User: The target is a nuclear transport factor 2 family protein from the Bacteroidota/Chlorobiota group, and the binder is a nanobody.

Target sequence: MTLLERAQHLQDLASSGETIFEAIDTYYADDVEVVEATGETFHGRETQAGRVQEWIESVEAIHGGGLTAIAAHETAEGTGVVFAETTTDVTFKGAPRTQFDEVAVQRWEGGKVVHERFYYPTAGMNDGA

Starting nanobody: EVQLVESGGGLVQPGGSLRLSCAASGFTVIFPYMAWFRQAPGKEREFVAESFRSGRTYYGASVVGRFTMSRDDSKNTVYLQMNSLRAEDTAVYYCAASYGGGYSGGLLYWGQGTLVTVSS

The two are predicted to dock like this:
């Protein structure tokens, strides 16, 4: 299985609330480091799973979305860097419908994600403007 | 028209305590995600703490065990109790909120910040 094939399978599993925790269990290292677009860093697969559960609980409805682009630079079997762009069309509980895109930049070692940095728009920030 | 207003900052000696507050207005719905960040002069913004509606909380490594985040939904307010303060805790502290959980894609609203100075 190439790195790209592994990364694609991760994204397929992550596309549904039914299978997203299987994605985490299968492809995230126990000690994964996850960095959000706002810069905060979280350590551990268990922490990431809990934060994903909270995101799921915040959703009223998913209207569409999914993987829009993916690329991999493989330097050894199951090792390298993956770039995955996704789009999400969602209504959060108590909020108007919104759509956003994000890019995850993942470092893989031995078939597992060991570091993931998310990039997404922070439009709608209250910056005082 | 969402607004987040921080308060409770000030000057405190090392080892002291402060309690920060962040009041949200412009909605009657409690945000599922509220967080505290801080920025010291010349440094990048640093994650301090986050809280979800479920009560789940996570802390930055530099503050775990010293800071406690809590919520008062009746006032639409979150707090940051800061104990055992150190000089390196000196920063402007910002409140943030989102309709989505903190995982991805939620719009983040930010307050204007409150200054905390820890010095002898």

How does the starting design sit on the target?

Expert: All structures and binding effects described here are computed, not measured. Numbering runs sequentially along each chain rather than following an antibody scheme.

In CDR2, Glu50 forms a salt bridge with target Arg51, while Phe52, Ser54 and Arg56 gather around target Glu54. CDR3 reaches from target Phe92 and Trp55 to Glu102 and Met125. Framework residues Phe37 and Phe47 cover target Thr38, Glu40 and Phe42.

User: What does Y103R do in the first round?

Expert: Tyr103 in CDR3 only grazes target Glu36, Arg51 and Tyr120. With arginine, predicted affinity rises, and this becomes the working design. Arg103 forms salt bridges with target Glu36 and Glu102, rests against Phe118 and makes a backbone hydrogen bond to Trp55. A long, positive side chain probably suits this acidic patch.

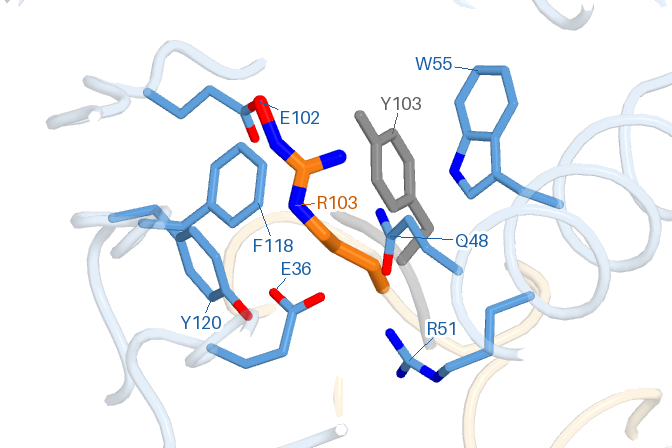
Y103R, with the old side chain gray, the new one orange and target residues, including Glu36, Glu102 and Phe118, blue. Dashes in these pictures mark polar contacts in a single prediction; the text goes by what most predictions agree on, which may be fewer bonds.

User: What about E50D?

Expert: Binder Glu50 lies against target Phe42 and pairs with Arg51, though it is also near the like-charged Glu40. Aspartate is strongly disfavored by the calculation. No reliable pose emerges, so contacts cannot explain the result, but holding the negative charge closer to the backbone may suit this site poorly.

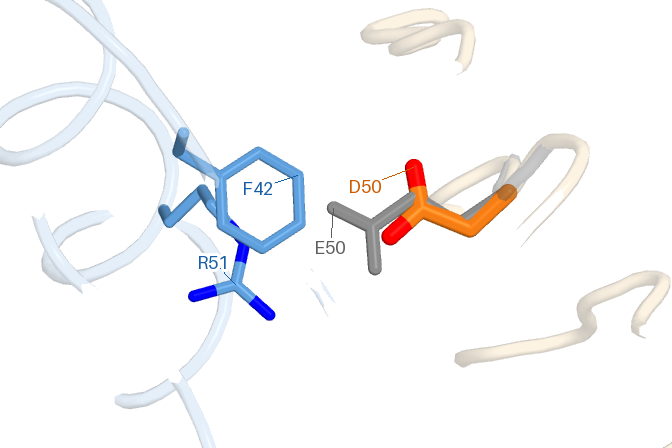
E50D laid onto the earlier design's pose, beside target Phe42 and Arg51.

User: And G101F together with L107E?

Expert: In CDR3, the Gly101 backbone hydrogen-bonds to target Ser58, and Leu107 leans on target Met125. The pair comes out far behind in the prediction, with no dependable placement on the target. A ring might crowd the loop, or a charge might spoil a hydrophobic contact, but the effects cannot be separated.

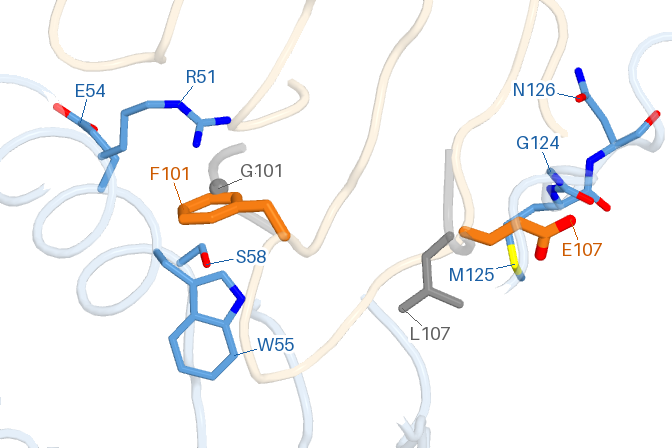
G101F and L107E overlaid on the earlier pose, near target Trp55, Ser58 and Met125.

User: How does Y99G fare?

Expert: Tyr99 in CDR3 rests on the target loop at Gly94 and Ala95. Predicted affinity falls sharply, and the binding pose becomes uncertain. Glycine removes the packing surface and probably loosens CDR3 as well.

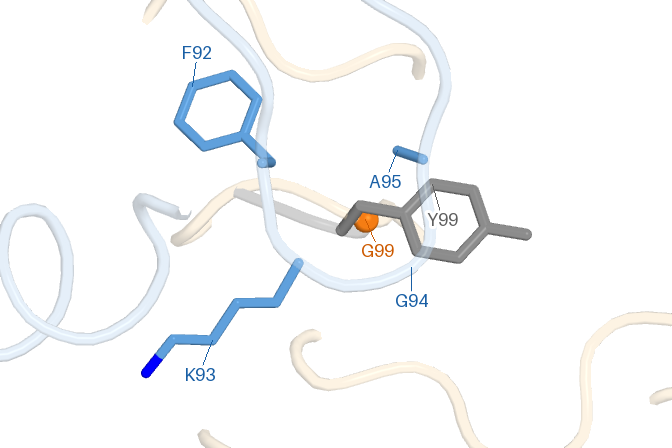
Y99G beside the target stretch from Phe92 to Ala95.

User: What happens with Y58F and G105R?

Expert: Tyr58 in CDR2 contacts target Phe42, Thr47 and Arg51, while Gly105 in CDR3 brushes target Phe100, Tyr120 and Pro121. The combination is predicted to be harmful. Phe58 no longer meets target Phe42. Arg105 touches target Tyr120 and pairs with Glu102, but binder Arg103 loses its bridge to target Glu36, and some CDR3 packing on target Met125 and Asn126 disappears. The second arginine may disturb the first, though neither substitution is tested alone.

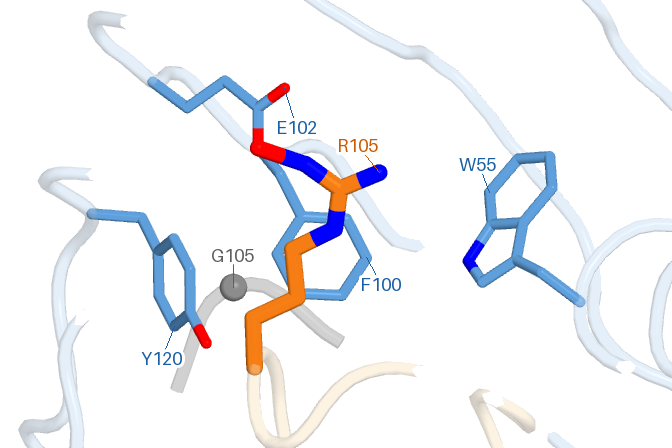
G105R among target Trp55, Phe100, Glu102 and Tyr120.

User: And G102D with G105A?

Expert: Gly102 in CDR3 makes a backbone hydrogen bond to target Arg51, and Gly105 has the same light contacts as before. The calculation strongly disfavors this pair. Ala105 meets target Phe100, while Asp102 lies against target Trp55 and close to Glu36, which again loses its bridge to binder Arg103. Repulsion at the acidic patch is a plausible cause, though alanine may contribute.

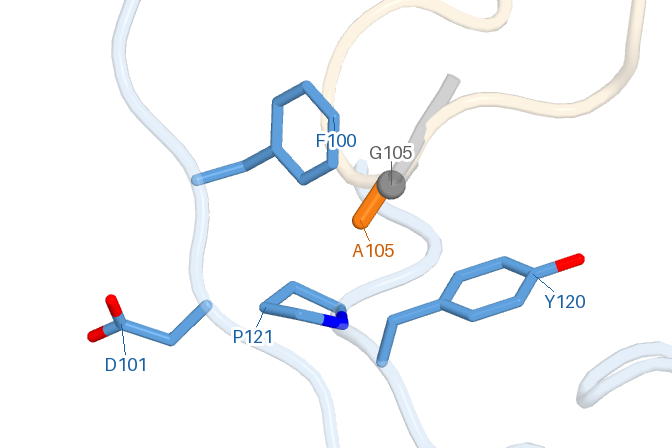
G105A near target Phe100, Tyr120 and Pro121.

User: What does R56S do?

Expert: Arg56 in CDR2 lies along target Gly50 and Glu54, forming a salt bridge with the latter. Serine comes out behind in the prediction. It keeps no stable target contact, and other interactions lapse, including that of binder Arg103 with target Glu36. In this design, the arginine's reach seems to help steady the interface.

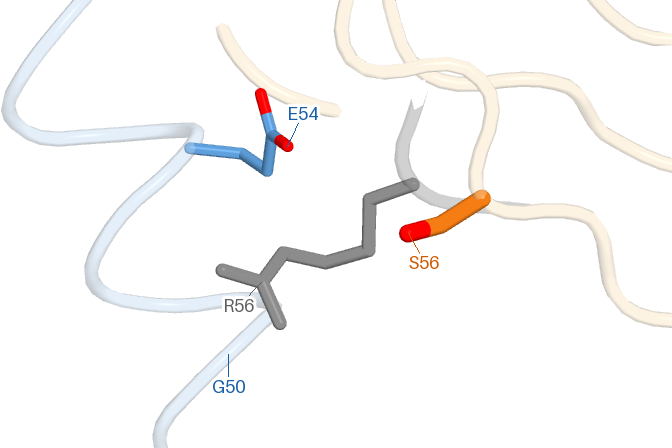
R56S beside target Gly50 and Glu54.

User: How about Y99L with G106L?

Expert: Binder Tyr99 covers target Gly94 and Ala95, while Gly106 in CDR3 skims target Tyr120, Pro121, Gly124 and Met125. Predicted affinity falls steeply. Leu99 retains only target Ala95, Leu106 reaches target Phe100, and binder Phe37 leaves target Thr38. Losing the broad ring and adding bulk within the loop could both matter.

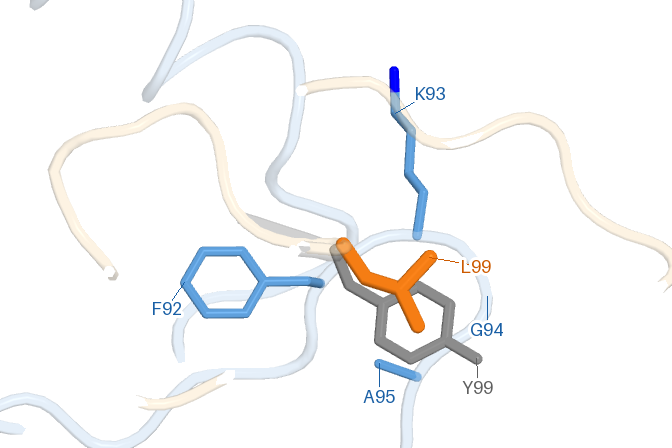
Y99L next to target Phe92, Gly94 and Ala95.

User: What comes of S54T with L107Y?

Expert: Ser54 in CDR2 hydrogen-bonds to target Glu54, and binder Leu107 sits against target Met125. Together the substitutions are predicted to be very harmful, leaving no trustworthy pose to inspect. Both add bulk, so crowding at either site is possible.

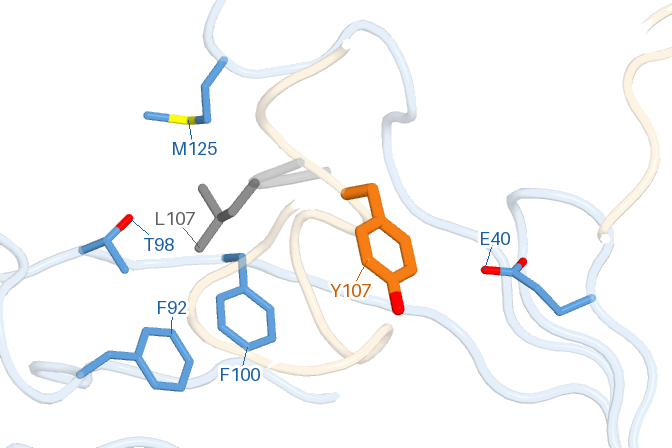
L107Y placed on the earlier design's pose, near target Phe92, Phe100 and Met125.

User: And Y99P alone?

Expert: This again replaces the tyrosine lying on target Gly94 and Ala95. Proline is disfavored by the calculation, though less severely than glycine. It contacts target Phe92 and Ala95, so it may replace part of the tyrosine's packing. The working design still carries only Y103R.

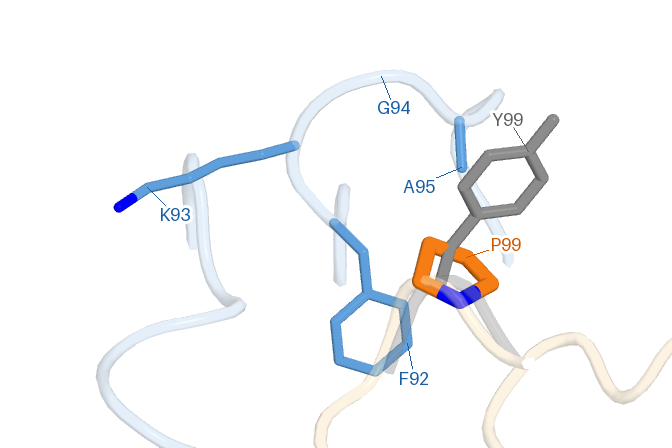
Y99P alongside target Phe92, Gly94 and Ala95.

User: What about G100F with L108F?

Expert: In CDR3, Gly100 lightly touches target Ser58 and Phe92, and Leu108 shares a backbone-to-backbone hydrogen bond with target Met125. This round comes out far behind in the prediction. Binder Phe100 meets target Phe92, and Phe108 keeps the backbone bond while reaching target Thr38. Elsewhere, binder Arg56 leaves target Gly50, and binder Tyr109 leaves target Asn126. The contacts do not readily explain so large a drop, although either ring might strain the loop.

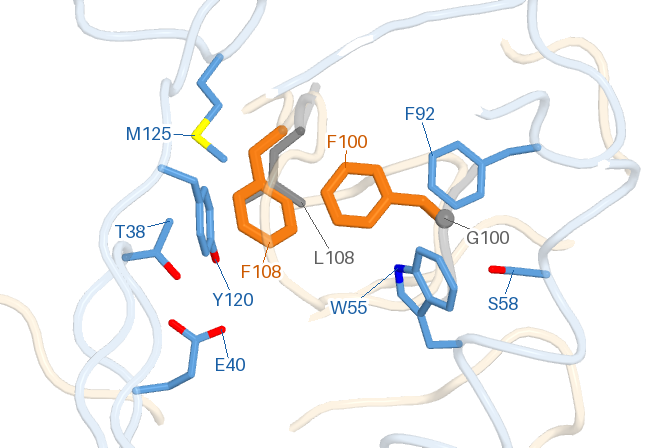
L108F and G100F with target Thr38, Ser58, Phe92 and Met125.

User: How does G100A fare?

Expert: It replaces the same glycine, just within reach of target Ser58 and Phe92. Alanine is favored by the calculation and joins Y103R in the working design. Ala100 rests on target Phe92, although the backbone bond from binder Gly102 to target Arg51 is lost. A methyl group probably fills a small hydrophobic gap. Phenylalanine may be too large for that gap, but its pairing with L108F leaves this uncertain.

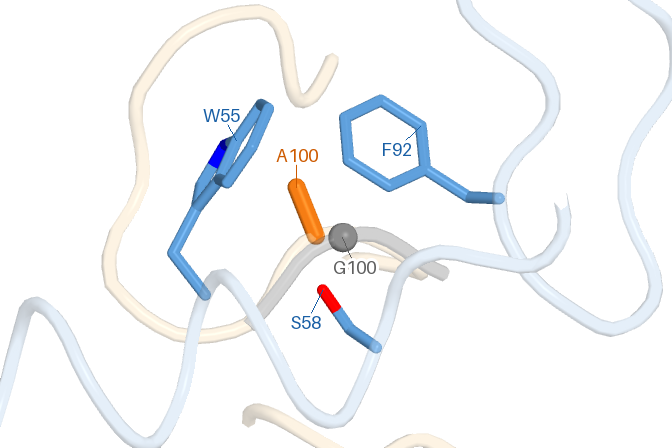
G100A beside target Trp55, Ser58 and Phe92.

User: What happens with V29T and E50T?

Expert: Val29 in CDR1 contacts target Gly94, while binder Glu50 lies on target Phe42 and bridges to Arg51. Predicted affinity rises, and both substitutions enter the working design. Thr29 only grazes target Lys93. Thr50 stays on target Phe42 without the salt bridge, and binder Phe52 now presses against target Phe42 and Arg51. Binder Phe47 trades target Phe42 for Gly39, and binder Arg56 lets go of target Glu54.

Unlike aspartate, threonine removes a negative charge near target Glu40, and it may let the neighboring rings settle differently. Still, neither substitution can be credited alone.

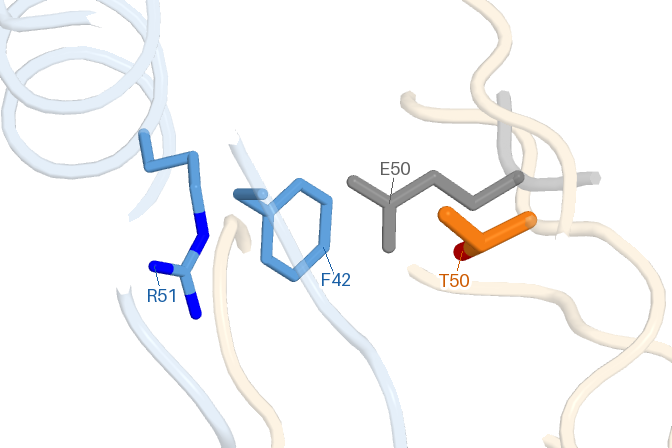
E50T next to target Phe42 and Arg51.

User: And S54D?

Expert: Binder Ser54 now hydrogen-bonds to target Glu54 through both side-chain and backbone contacts. Aspartate is predicted to be very harmful, and no convincing pose remains. The likely reason is that it puts a negative charge directly beside a glutamate.

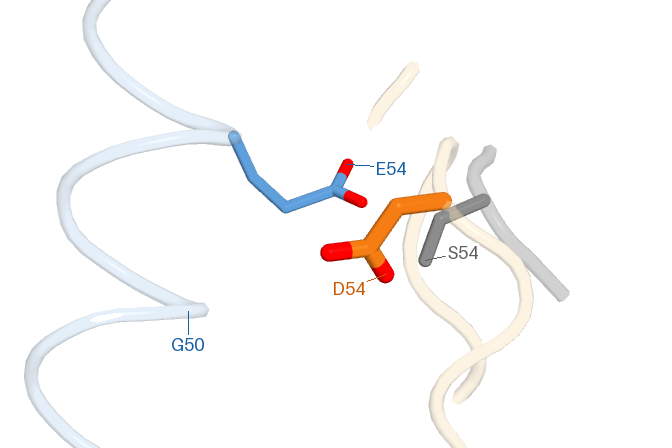
S54D superimposed on the earlier pose, by target Gly50 and Glu54.

User: What does G106L do by itself?

Expert: Binder Gly106 brushes target Tyr120, Pro121 and Gly124. Leucine comes out behind in the prediction. It contacts target Trp55, Phe100 and Tyr120, binder Arg56 regains its salt bridge, and binder Arg103 leans on target Trp55. However, binder Ser54 loses its backbone bond to target Glu54. Added contacts need not improve a design, and here glycine may allow a loop shape that leucine resists.

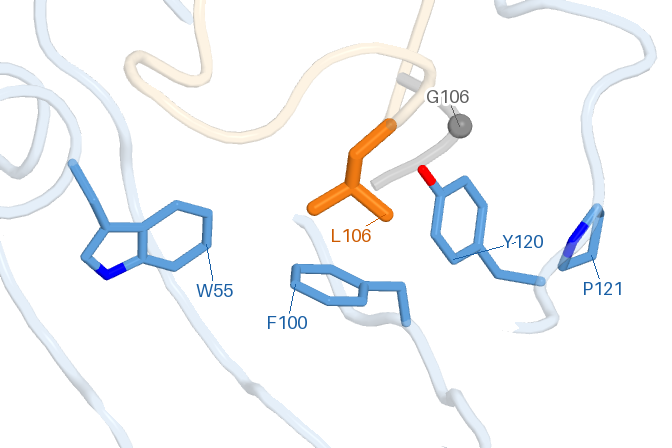
G106L among target Trp55, Phe100, Tyr120 and Pro121.

User: How about R56H with S104T?

Expert: In the working design, Arg56 only skims target Glu46 and Gly50, and Ser104 in CDR3 is similarly loose against target Thr38 and Tyr120. The pair is predicted to be harmless, but brings no clear gain and is not kept. His56 has no lasting target contact, and Thr104 just reaches target Tyr120. Binder Arg103 shifts its packing from target Glu36 to Arg51, and binder Gly102 loses a backbone bond to Arg51. Position 56 probably matters less than in the R56S round because its salt bridge is already gone.

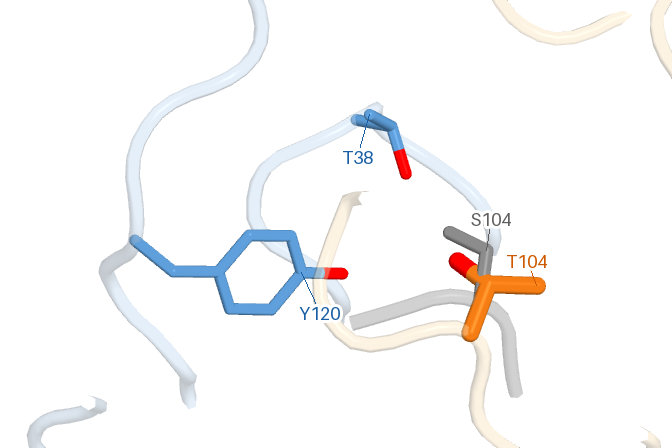
S104T near target Thr38 and Tyr120.

User: And L108D?

Expert: Binder Leu108 rests on target Thr38 and holds its backbone bond with Met125. Predicted affinity falls sharply. Aspartate keeps neither contact, and the pose moves. Some interactions appear, including a hydrogen bond from binder Ser104 to target Glu102, but binder Ser54 and Gly101 lose backbone bonds to target Glu54 and Trp55, respectively. A charge at this packing site probably unseats the end of CDR3.

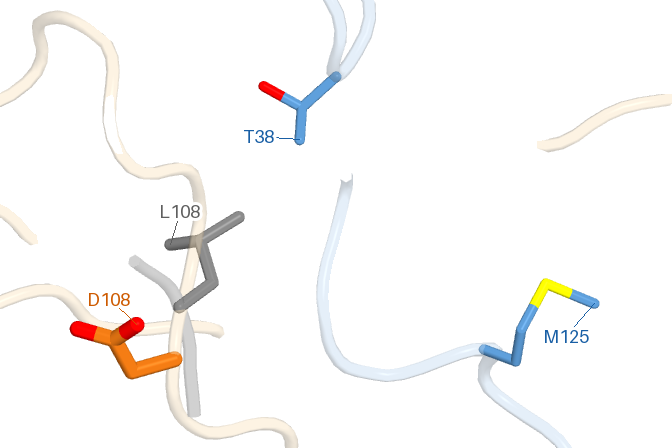
L108D beside target Thr38 and Met125.

User: Which design is best overall?

Expert: The working design with V29T, E50T, G100A and Y103R comes out far ahead of the start in the prediction, and its interface is modelled with confidence.

Final nanobody: EVQLVESGGGLVQPGGSLRLSCAASGFTTIFPYMAWFRQAPGKEREFVATSFRSGRTYYGASVVGRFTMSRDDSKNTVYLQMNSLRAEDTAVYYCAASYAGGRSGGLLYWGQGTLVTVSS

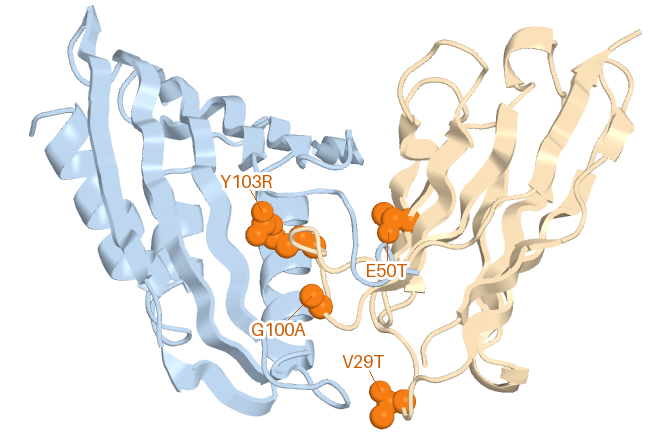
The final complex, with the target pale blue, the binder pale orange and the side chains changed by V29T, E50T, G100A and Y103R as orange spheres.

User: What does this target want from a binder?

Expert: The predictions favor a long, positive side chain at binder position 103, pairing with target Glu36 and Glu102. Around target Phe92 and Ala95, they favor tyrosine at binder position 99 and a small alanine at 100. Leucines at 107 and 108 hold CDR3 against target Met125, while binder Gly101 and Gly102 supply backbone bonds to the target helix.

Outside CDR3, the binder's aromatic Phe37, Phe47, Phe52 and Tyr58 cover the target surface around Glu40 and Phe42. A neutral threonine at binder position 50 is favored, at least together with Thr29, and serine at 54 suits hydrogen bonding to target Glu54.

The predictions argue against aspartate at binder positions 50, 54 and 108, against giving up the Tyr99 ring, and against leucine at 106. Acidic residues at 102 and 107, large rings at 100 and 101, and replacements for Gly105 also look unfavorable, though that evidence comes only from paired substitutions.